The target is mycothiol acetyltransferase.

Target sequence: MWIERLDASHALAYRELMLEAYDRHPQAFTSSVRERAAMPLQWWESRLTSKLDVVFGAFEEGKLAGIVGLAFEPREKARHKATLFGMYVSANVRQRGLGVQLVEAVLAQARAHQGLRLIKLTVTAGNDAAFNLYRRCGFIQFGLEPMAVRVGEEYFDKIHMWREL

Starting nanobody, numbered sequentially along the chain: QVQLVESGGGLVRPGGSLRLSCAASGSSLTFNAMGWYRQAPGKQRELVARIFIYGSTDYADSVKGRFTISRDNAKNAVYLQMNSLKPEDTAVYYCNARNYYNGLKEYWGQGTQVTVSS

Predicted starting complex, target first:
Amino acid sequence: MWIERLDASHALAYRELMLEAYDRHPQAFTSSVRERAAMPLQWWESRLTSKLDVVFGAFEEGKLAGIVGLAFEPREKARHKATLFGMYVSANVRQRGLGVQLVEAVLAQARAHQGLRLIKLTVTAGNDAAFNLYRRCGFIQFGLEPMAVRVGEEYFDKIHMWREL
Amino acid sequence: QVQLVESGGGLVRPGGSLRLSCAASGSSLTFNAMGWYRQAPGKQRELVARIFIYGSTDYADSVKGRFTISRDNAKNAVYLQMNSLKPEDTAVYYCNARNYYNGLKEYWGQGTQVTVSS
């Protein structure tokens, strides 16, 4: 088991795991599997080579088993903030605590980033496992976004959380 | 043209076992997800089990521990081993497959009847 920053060579594995995540947990992500499946491989490559994003992958027995991203703000007044996004751990993962390790990798990257003061994220209301994981990593709820995503005929709220670095 | 052909349904006594098979034809691409849905008379179609290309699985709560889904990517086939069958498992079982190669594409089989009865 190891964690490393992904690059363009990982784009296919990254795409497949994210599409699994969107399909499996549609309420957990703002993007739909339909929208993202329509993106060409070059789009996924560009996500992994962006100067405004860092994506980490966790590997188990050589296979990509977990992912998480950190998005930086490009505008001067917001550049002290970043957003944790796109977190998913495959159900096949046998190693415990992979989610915490991925968040810790994001925190380490954020601390190394000059001028960054906080990280924020969202988690779907009712996802207690993810909420508690983030709380254990020092994140605190600061808001509730009503009707944040619609899946079919149902609406789901999102909990907004943040952490000072 | 993609076709999904189910087999292995039938009549079985409570406590018995069946193995459903579904083979795809008309596609050279491995499906990203394959699975089984079921529909009993007067009820909505529901997910029974689904397996993704890397082996990640979903199961309905009502079948956990009794049913096992597996796939053969080289054959574009999916299997559902159904053990400890109950009358409540009686339904038409539909094979489902999804491909993300060029947008989301979803395919359904015609269904196979499973009847669990004394």

All structures and binding changes described here are a computational model's predictions, not experimental observations.

The first design makes the replacement Y54S in the binder's CDR2, where Tyr54 lies against and hydrogen-bonds to the target's Glu16, with its backbone bonded to the target's Asn92. The predicted effect on binding is strongly favorable. Ser54 keeps the backbone bond and hydrogen-bonds to the target's Glu20 instead of Glu16. A short hydroxyl side chain probably suits this acidic helix surface better than a bulky ring. This design becomes the reference.

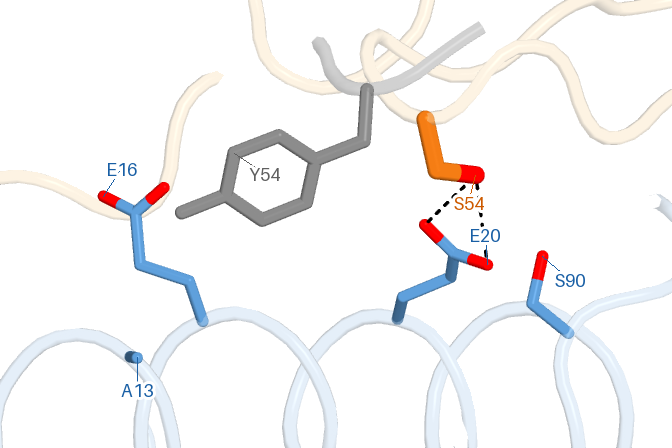
Y54S beside the target's Glu16 and Glu20, with the old side chain gray, the new one orange and target residues blue. Each close-up shows one of several predicted models, with close polar atoms joined by dashes; some don't hold up in repeat predictions, and the text doesn't count them.

G103A+L104V changes CDR3, where Gly103 makes a backbone-to-backbone hydrogen bond with the target's Ala37 and Leu104 rests on the target's Arg34. As I read the prediction, this is a large loss for binding. The model cannot place the binder reliably, so there are no new contacts to interpret. Alanine may disturb a turn that needs glycine, or valine may be too short for the target helix. The reference stays.

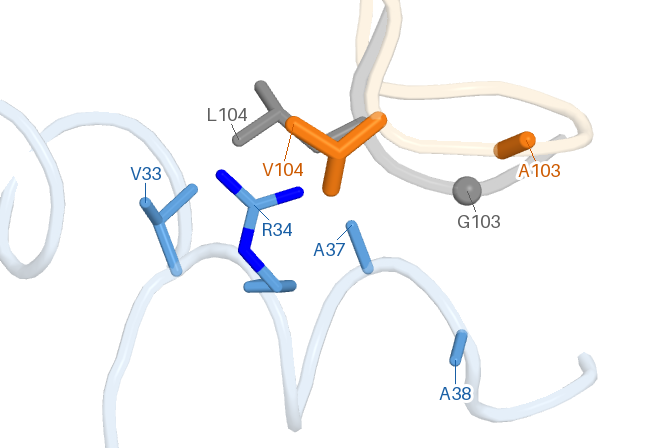
G103A+L104V laid onto the reference pose, near the target's Val33, Arg34 and Ala37.

Y101V+L104N again replaces the leucine on the target's Arg34, along with Tyr101, whose backbone hydrogen-bonds to the target's Arg15. Relative to the reference, it is predicted to bind far worse. Val101 only grazes Arg15, while Asn104 sits against Val33 and Arg34. A polar amide may be a poor substitute for leucine here, but the weakened Arg15 contact could matter as much. Neither replacement is kept.

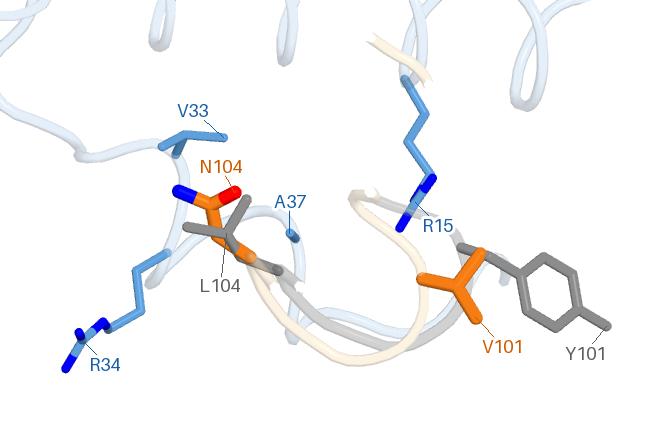
Y101V+L104N with the target's Arg15, Val33 and Arg34.

I53L+E106D makes conservative replacements in CDR2 and CDR3, at residues with no lasting target contact. The model says the pair strengthens the interface. Neither new residue engages the target steadily either. Elsewhere, the binder's Arg50 now lies against the target's Asp23 and Leu104 reaches the target's Val33, while the binder's Arg98 gives up its packing with Asp23 but retains the salt bridge. I infer a small resettling of the loops, which cannot be credited to either replacement alone. Both join Ser54 in the new reference.

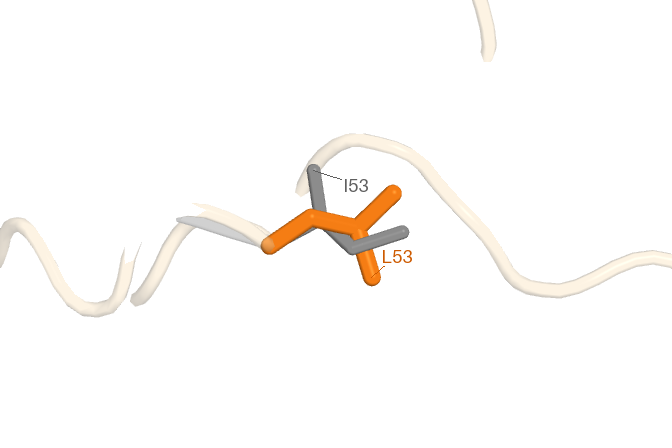
I53L, with no target residue close enough to be drawn.

L53I+S54F restores isoleucine at the non-contacting position 53 and replaces the serine that bonds to the target's Glu20. The computed call on binding is strongly unfavorable. Ile53 brushes the target's Glu16, and Phe54 spreads over Ala13, Glu16 and Leu17 with no bond to Glu20. The binder's Arg50 also loses its packing and its hydrogen bond to the backbone of the target's Asp23. Although position 53 changes too, this fits the earlier tyrosine result: a ring at 54 seems not to repay the missing Glu20 bond. The reference stands.

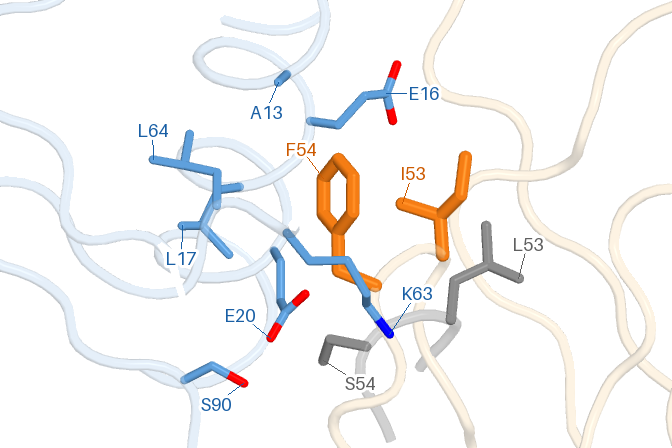
L53I+S54F among the target's Ala13, Glu16, Leu17 and Glu20.

R98E+Y100F alters two CDR3 partners of the target's Asp23. Arg98 forms a salt bridge with it, while Tyr100 hydrogen-bonds to it, lies across Leu19, Asp23 and Val33, and bonds through its backbone to the target's Arg15. I read the prediction as a major loss for binding. No dependable complex emerges. Glutamate would bring like charges together and phenylalanine lacks the hydroxyl, so either could undermine the hold on Asp23. Both are dropped.

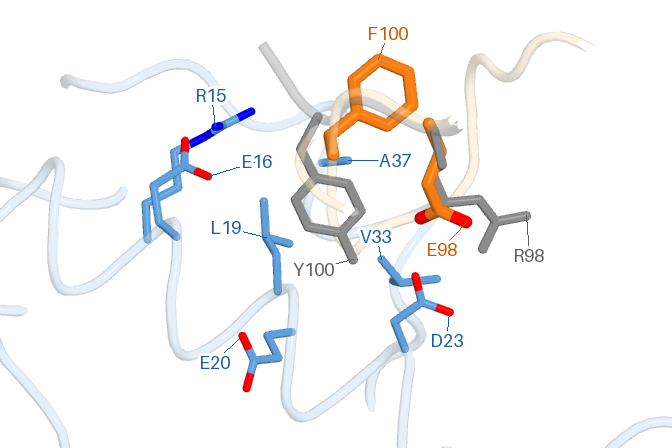
R98E+Y100F laid onto the reference pose, around the target's Leu19, Asp23 and Val33.

R50Y+L104Q replaces the CDR2 arginine that lies against the target's Asp23, salt-bridges to it and hydrogen-bonds to its backbone, plus the leucine on the target's Val33 and Arg34. Against the reference, predicted binding is much worse. Tyr50 makes no persistent contact, and Gln104 only skims Val33 and Ala37. Losing a charge pair and a hydrophobic contact together plausibly explains the drop, so the reference is unchanged.

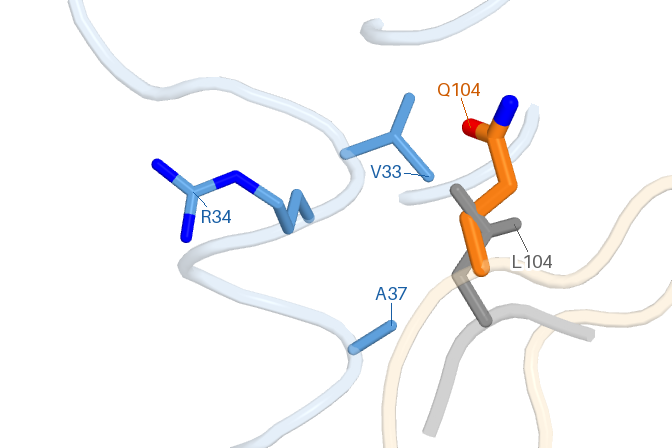
L104Q near the target's Val33, Arg34 and Ala37.

R50D+R98H replaces both binder arginines that salt-bridge to the target's Asp23. The model says this greatly weakens the interface. It gives no trustworthy binding arrangement. Aspartate should repel Asp23, and histidine is shorter than arginine and mostly neutral, so the target's carboxylate probably loses its positive partners. Both arginines stay.

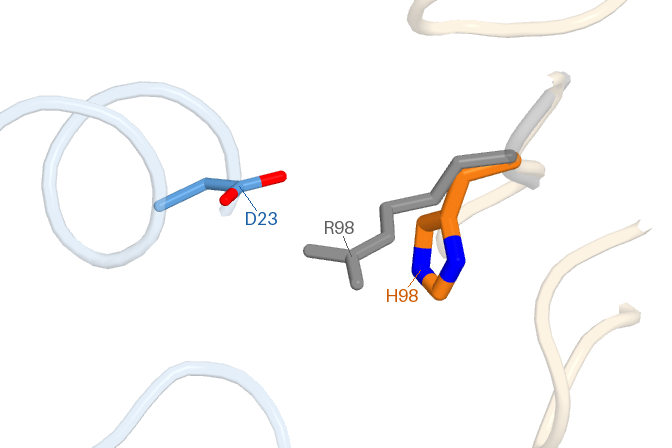
R98H laid onto the reference pose, beside the target's Asp23.

Y101H changes a CDR3 tyrosine that, in the current reference, only brushes the target's Arg15. The predicted effect on binding is about neutral. His101 makes the same marginal contact, suggesting that this position accepts either ring and adds little directly. The reference keeps tyrosine.

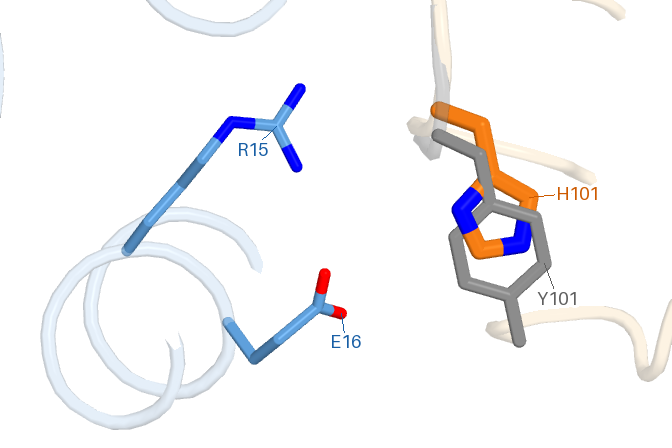
Y101H near the target's Arg15 and Glu16.

R50K exchanges one positive side chain for another at the binder position that engages both the carboxylate and the backbone of the target's Asp23. The way I see the prediction, it is a loss for binding. Lys50 preserves the salt bridge but loses the backbone hydrogen bond and the packing. Charge alone appears insufficient: arginine's broad, flat guanidinium group can make contacts that a single amine misses. Arg50 stays.

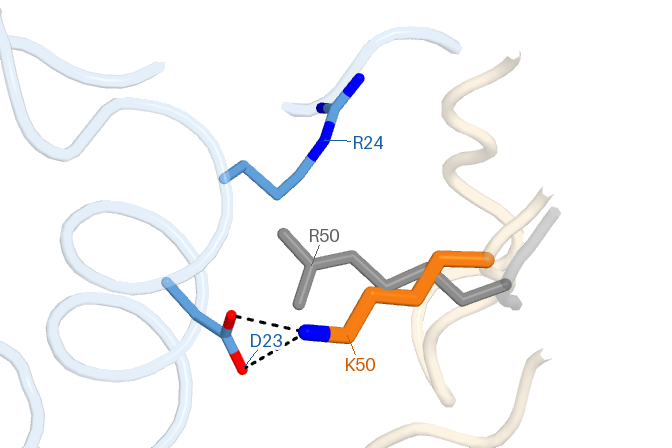
R50K beside the target's Asp23 and Arg24.

F52Y+S54A adds a hydroxyl to the CDR2 ring that rests on the target's Glu20, Asp23 and Arg24, and removes the one through which Ser54 bonds to Glu20. Compared with the reference, it is expected to bind far worse. The model settles on no reliable placement. Alanine cannot make the serine's bond, and tyrosine may crowd its neighbors, but this design cannot separate the two. It is set aside.

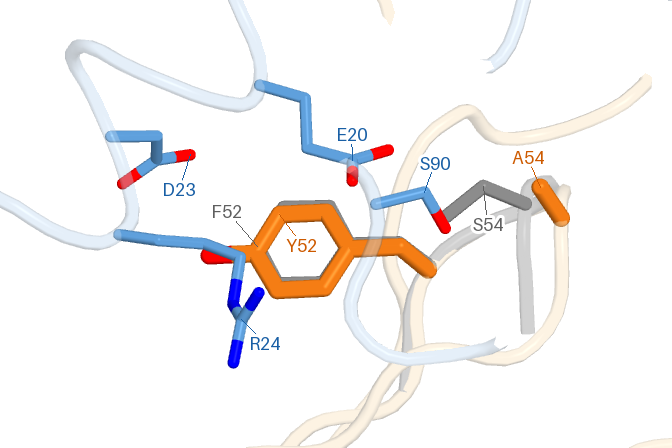
F52Y+S54A laid onto the reference pose, with the target's Glu20, Asp23 and Arg24.

N32S+F52Y pairs the same ring replacement with one in CDR1, where Asn32 lightly touches the target's Glu16. The model says the interface weakens. Ser32 gains a hydrogen bond to Glu16, Tyr52 keeps the phenylalanine's contacts, and the binder's Tyr100 picks up the target's Glu20. However, the binder's Arg50 loses its packing and backbone bond with the target's Asp23, much as with R50K. That loss may outweigh the gains, and the reference holds.

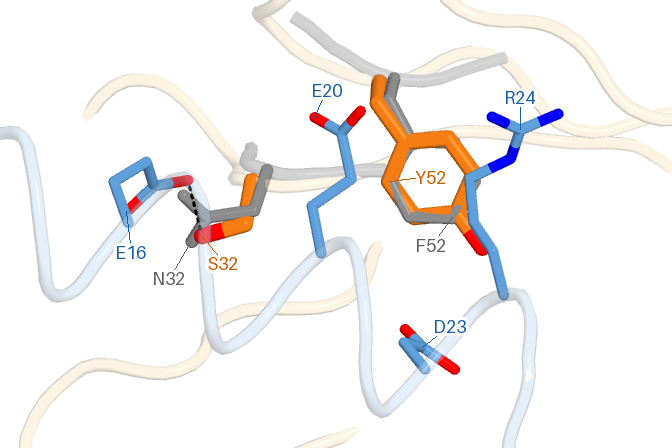
N32S+F52Y along the target's Glu16, Glu20, Asp23 and Arg24.

G55T adds a branched side chain to a CDR2 glycine that now only skirts the target's Asn92. The computed verdict on binding is essentially neutral. Thr55 has no sustained target contact, so this position probably lies at the interface edge with room to spare. Glycine is retained.

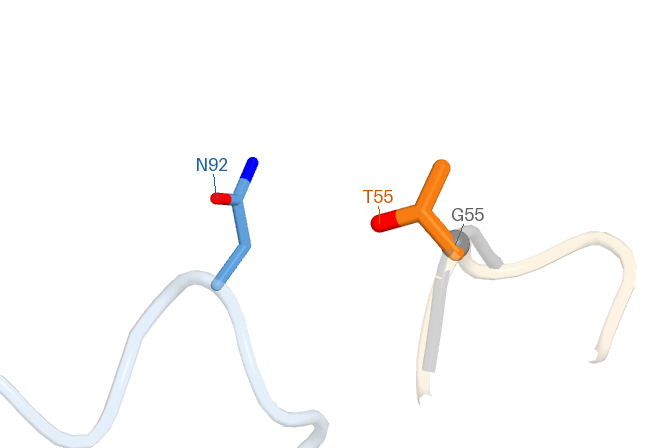
G55T near the target's Asn92.

Y100R+L104V replaces the binder tyrosine spanning the target's Leu19, Asp23 and Val33, and the leucine on Val33 and Arg34. I take the prediction as a large loss for binding. The binder's position is too uncertain to assign contacts. Arginine could in principle pair with Asp23, but is probably a poor replacement for a ring over Leu19 and Val33. L104V also appeared in an earlier large predicted loss and may share the responsibility. Neither is carried forward.

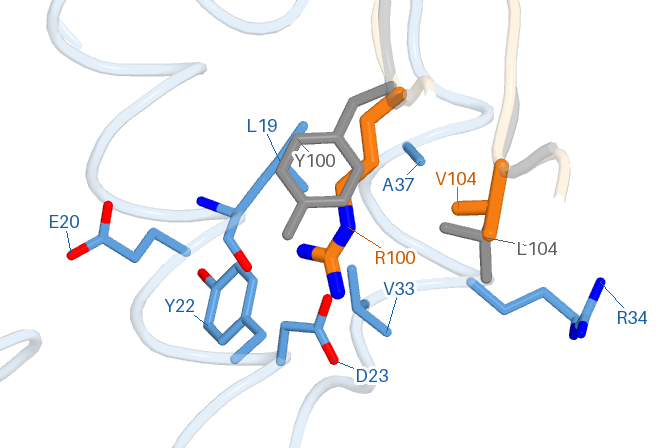
Y100R+L104V laid onto the reference pose, near the target's Leu19, Asp23, Val33 and Arg34.

D58E lengthens the CDR2 aspartate that sits against the target's Arg24 and salt-bridges to it. Relative to the reference, it is predicted to bind worse. Glu58 makes only glancing contact with Arg24, and the binder's Arg50 no longer lies against the target's Asp23. The charge is unchanged, so the extra methylene probably puts the carboxylate out of position. Asp58 stays.

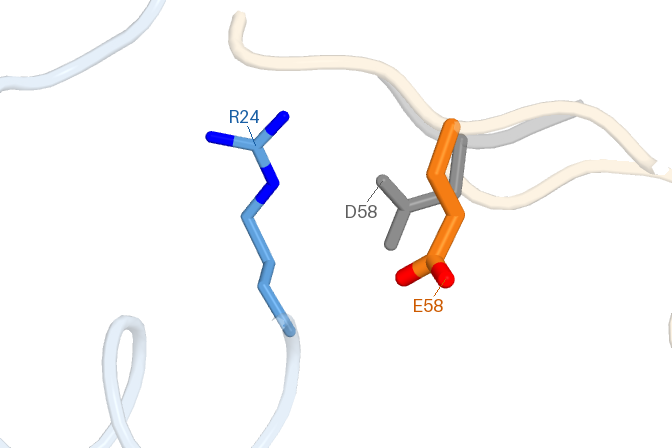
D58E beside the target's Arg24.

N32Q+F52Y lengthens the binder amide grazing the target's Glu16 and again changes the ring on Glu20, Asp23 and Arg24. The model says this weakens the interface substantially. Gln32 remains marginal. Tyr52 keeps the ring contacts and adds a hydrogen bond to Asp23, yet the binder's Arg50 again loses its packing and backbone bond there. Every design containing Tyr52 is predicted to be worse, perhaps because its hydroxyl displaces Arg50, although that replacement is never tested alone. The reference is unchanged.

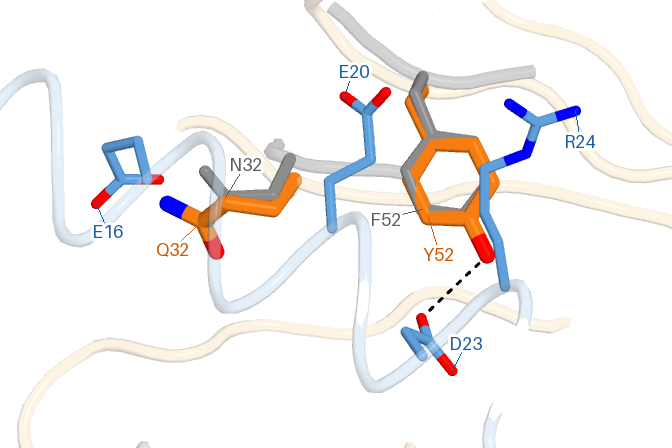
N32Q+F52Y with the target's Glu16, Glu20, Asp23 and Arg24.

The best design overall is I53L+Y54S+E106D, with a confidently modelled interface and far better predicted binding than the start.

Its sequence: QVQLVESGGGLVRPGGSLRLSCAASGSSLTFNAMGWYRQAPGKQRELVARIFLSGSTDYADSVKGRFTISRDNAKNAVYLQMNSLKPEDTAVYYCNARNYYNGLKDYWGQGTQVTVSS

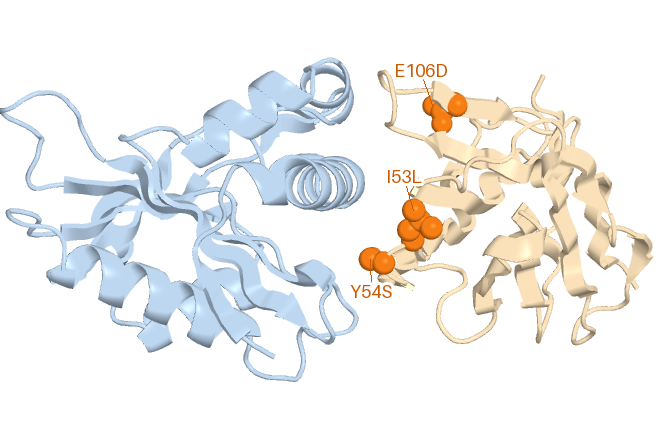
The final complex, with the target pale blue, the binder pale orange and side chains that differ from the start as orange spheres.

The predictions favor a binder organized around the target's Asp23, held by Arg50, Arg98 and Tyr100. The evidence is most direct at binder position 50, where even lysine falls short. The target's Arg24 is best met by the short Asp58, supported by the backbone of Thr57 and the ring of Phe52. The target's Glu20 suits small hydroxyl side chains: Ser54 gives the clearest isolated predicted gain, and Ser56 also bonds to Glu20 while reaching the target's Ser90 and the backbone of Ala91.

In CDR3, the predictions favor keeping the aromatic Tyr100 over the target's Leu19 and Val33, Gly103 against the backbone of Ala37, and the hydrophobic Leu104 on Val33 and Arg34, though these preferences, like that for Arg98, come from paired replacements. Leu53 and Asp106 are worth keeping together, and the binder tolerates Thr55 or His101 without predicted benefit. The features to avoid are rings at 54, tyrosine at 52, glutamate at 58, shorter or polar side chains at 104, and acidic residues facing Asp23. Above all, the predictions disfavor gaining a new contact at the cost of Arg50's full hold on the target's Asp23.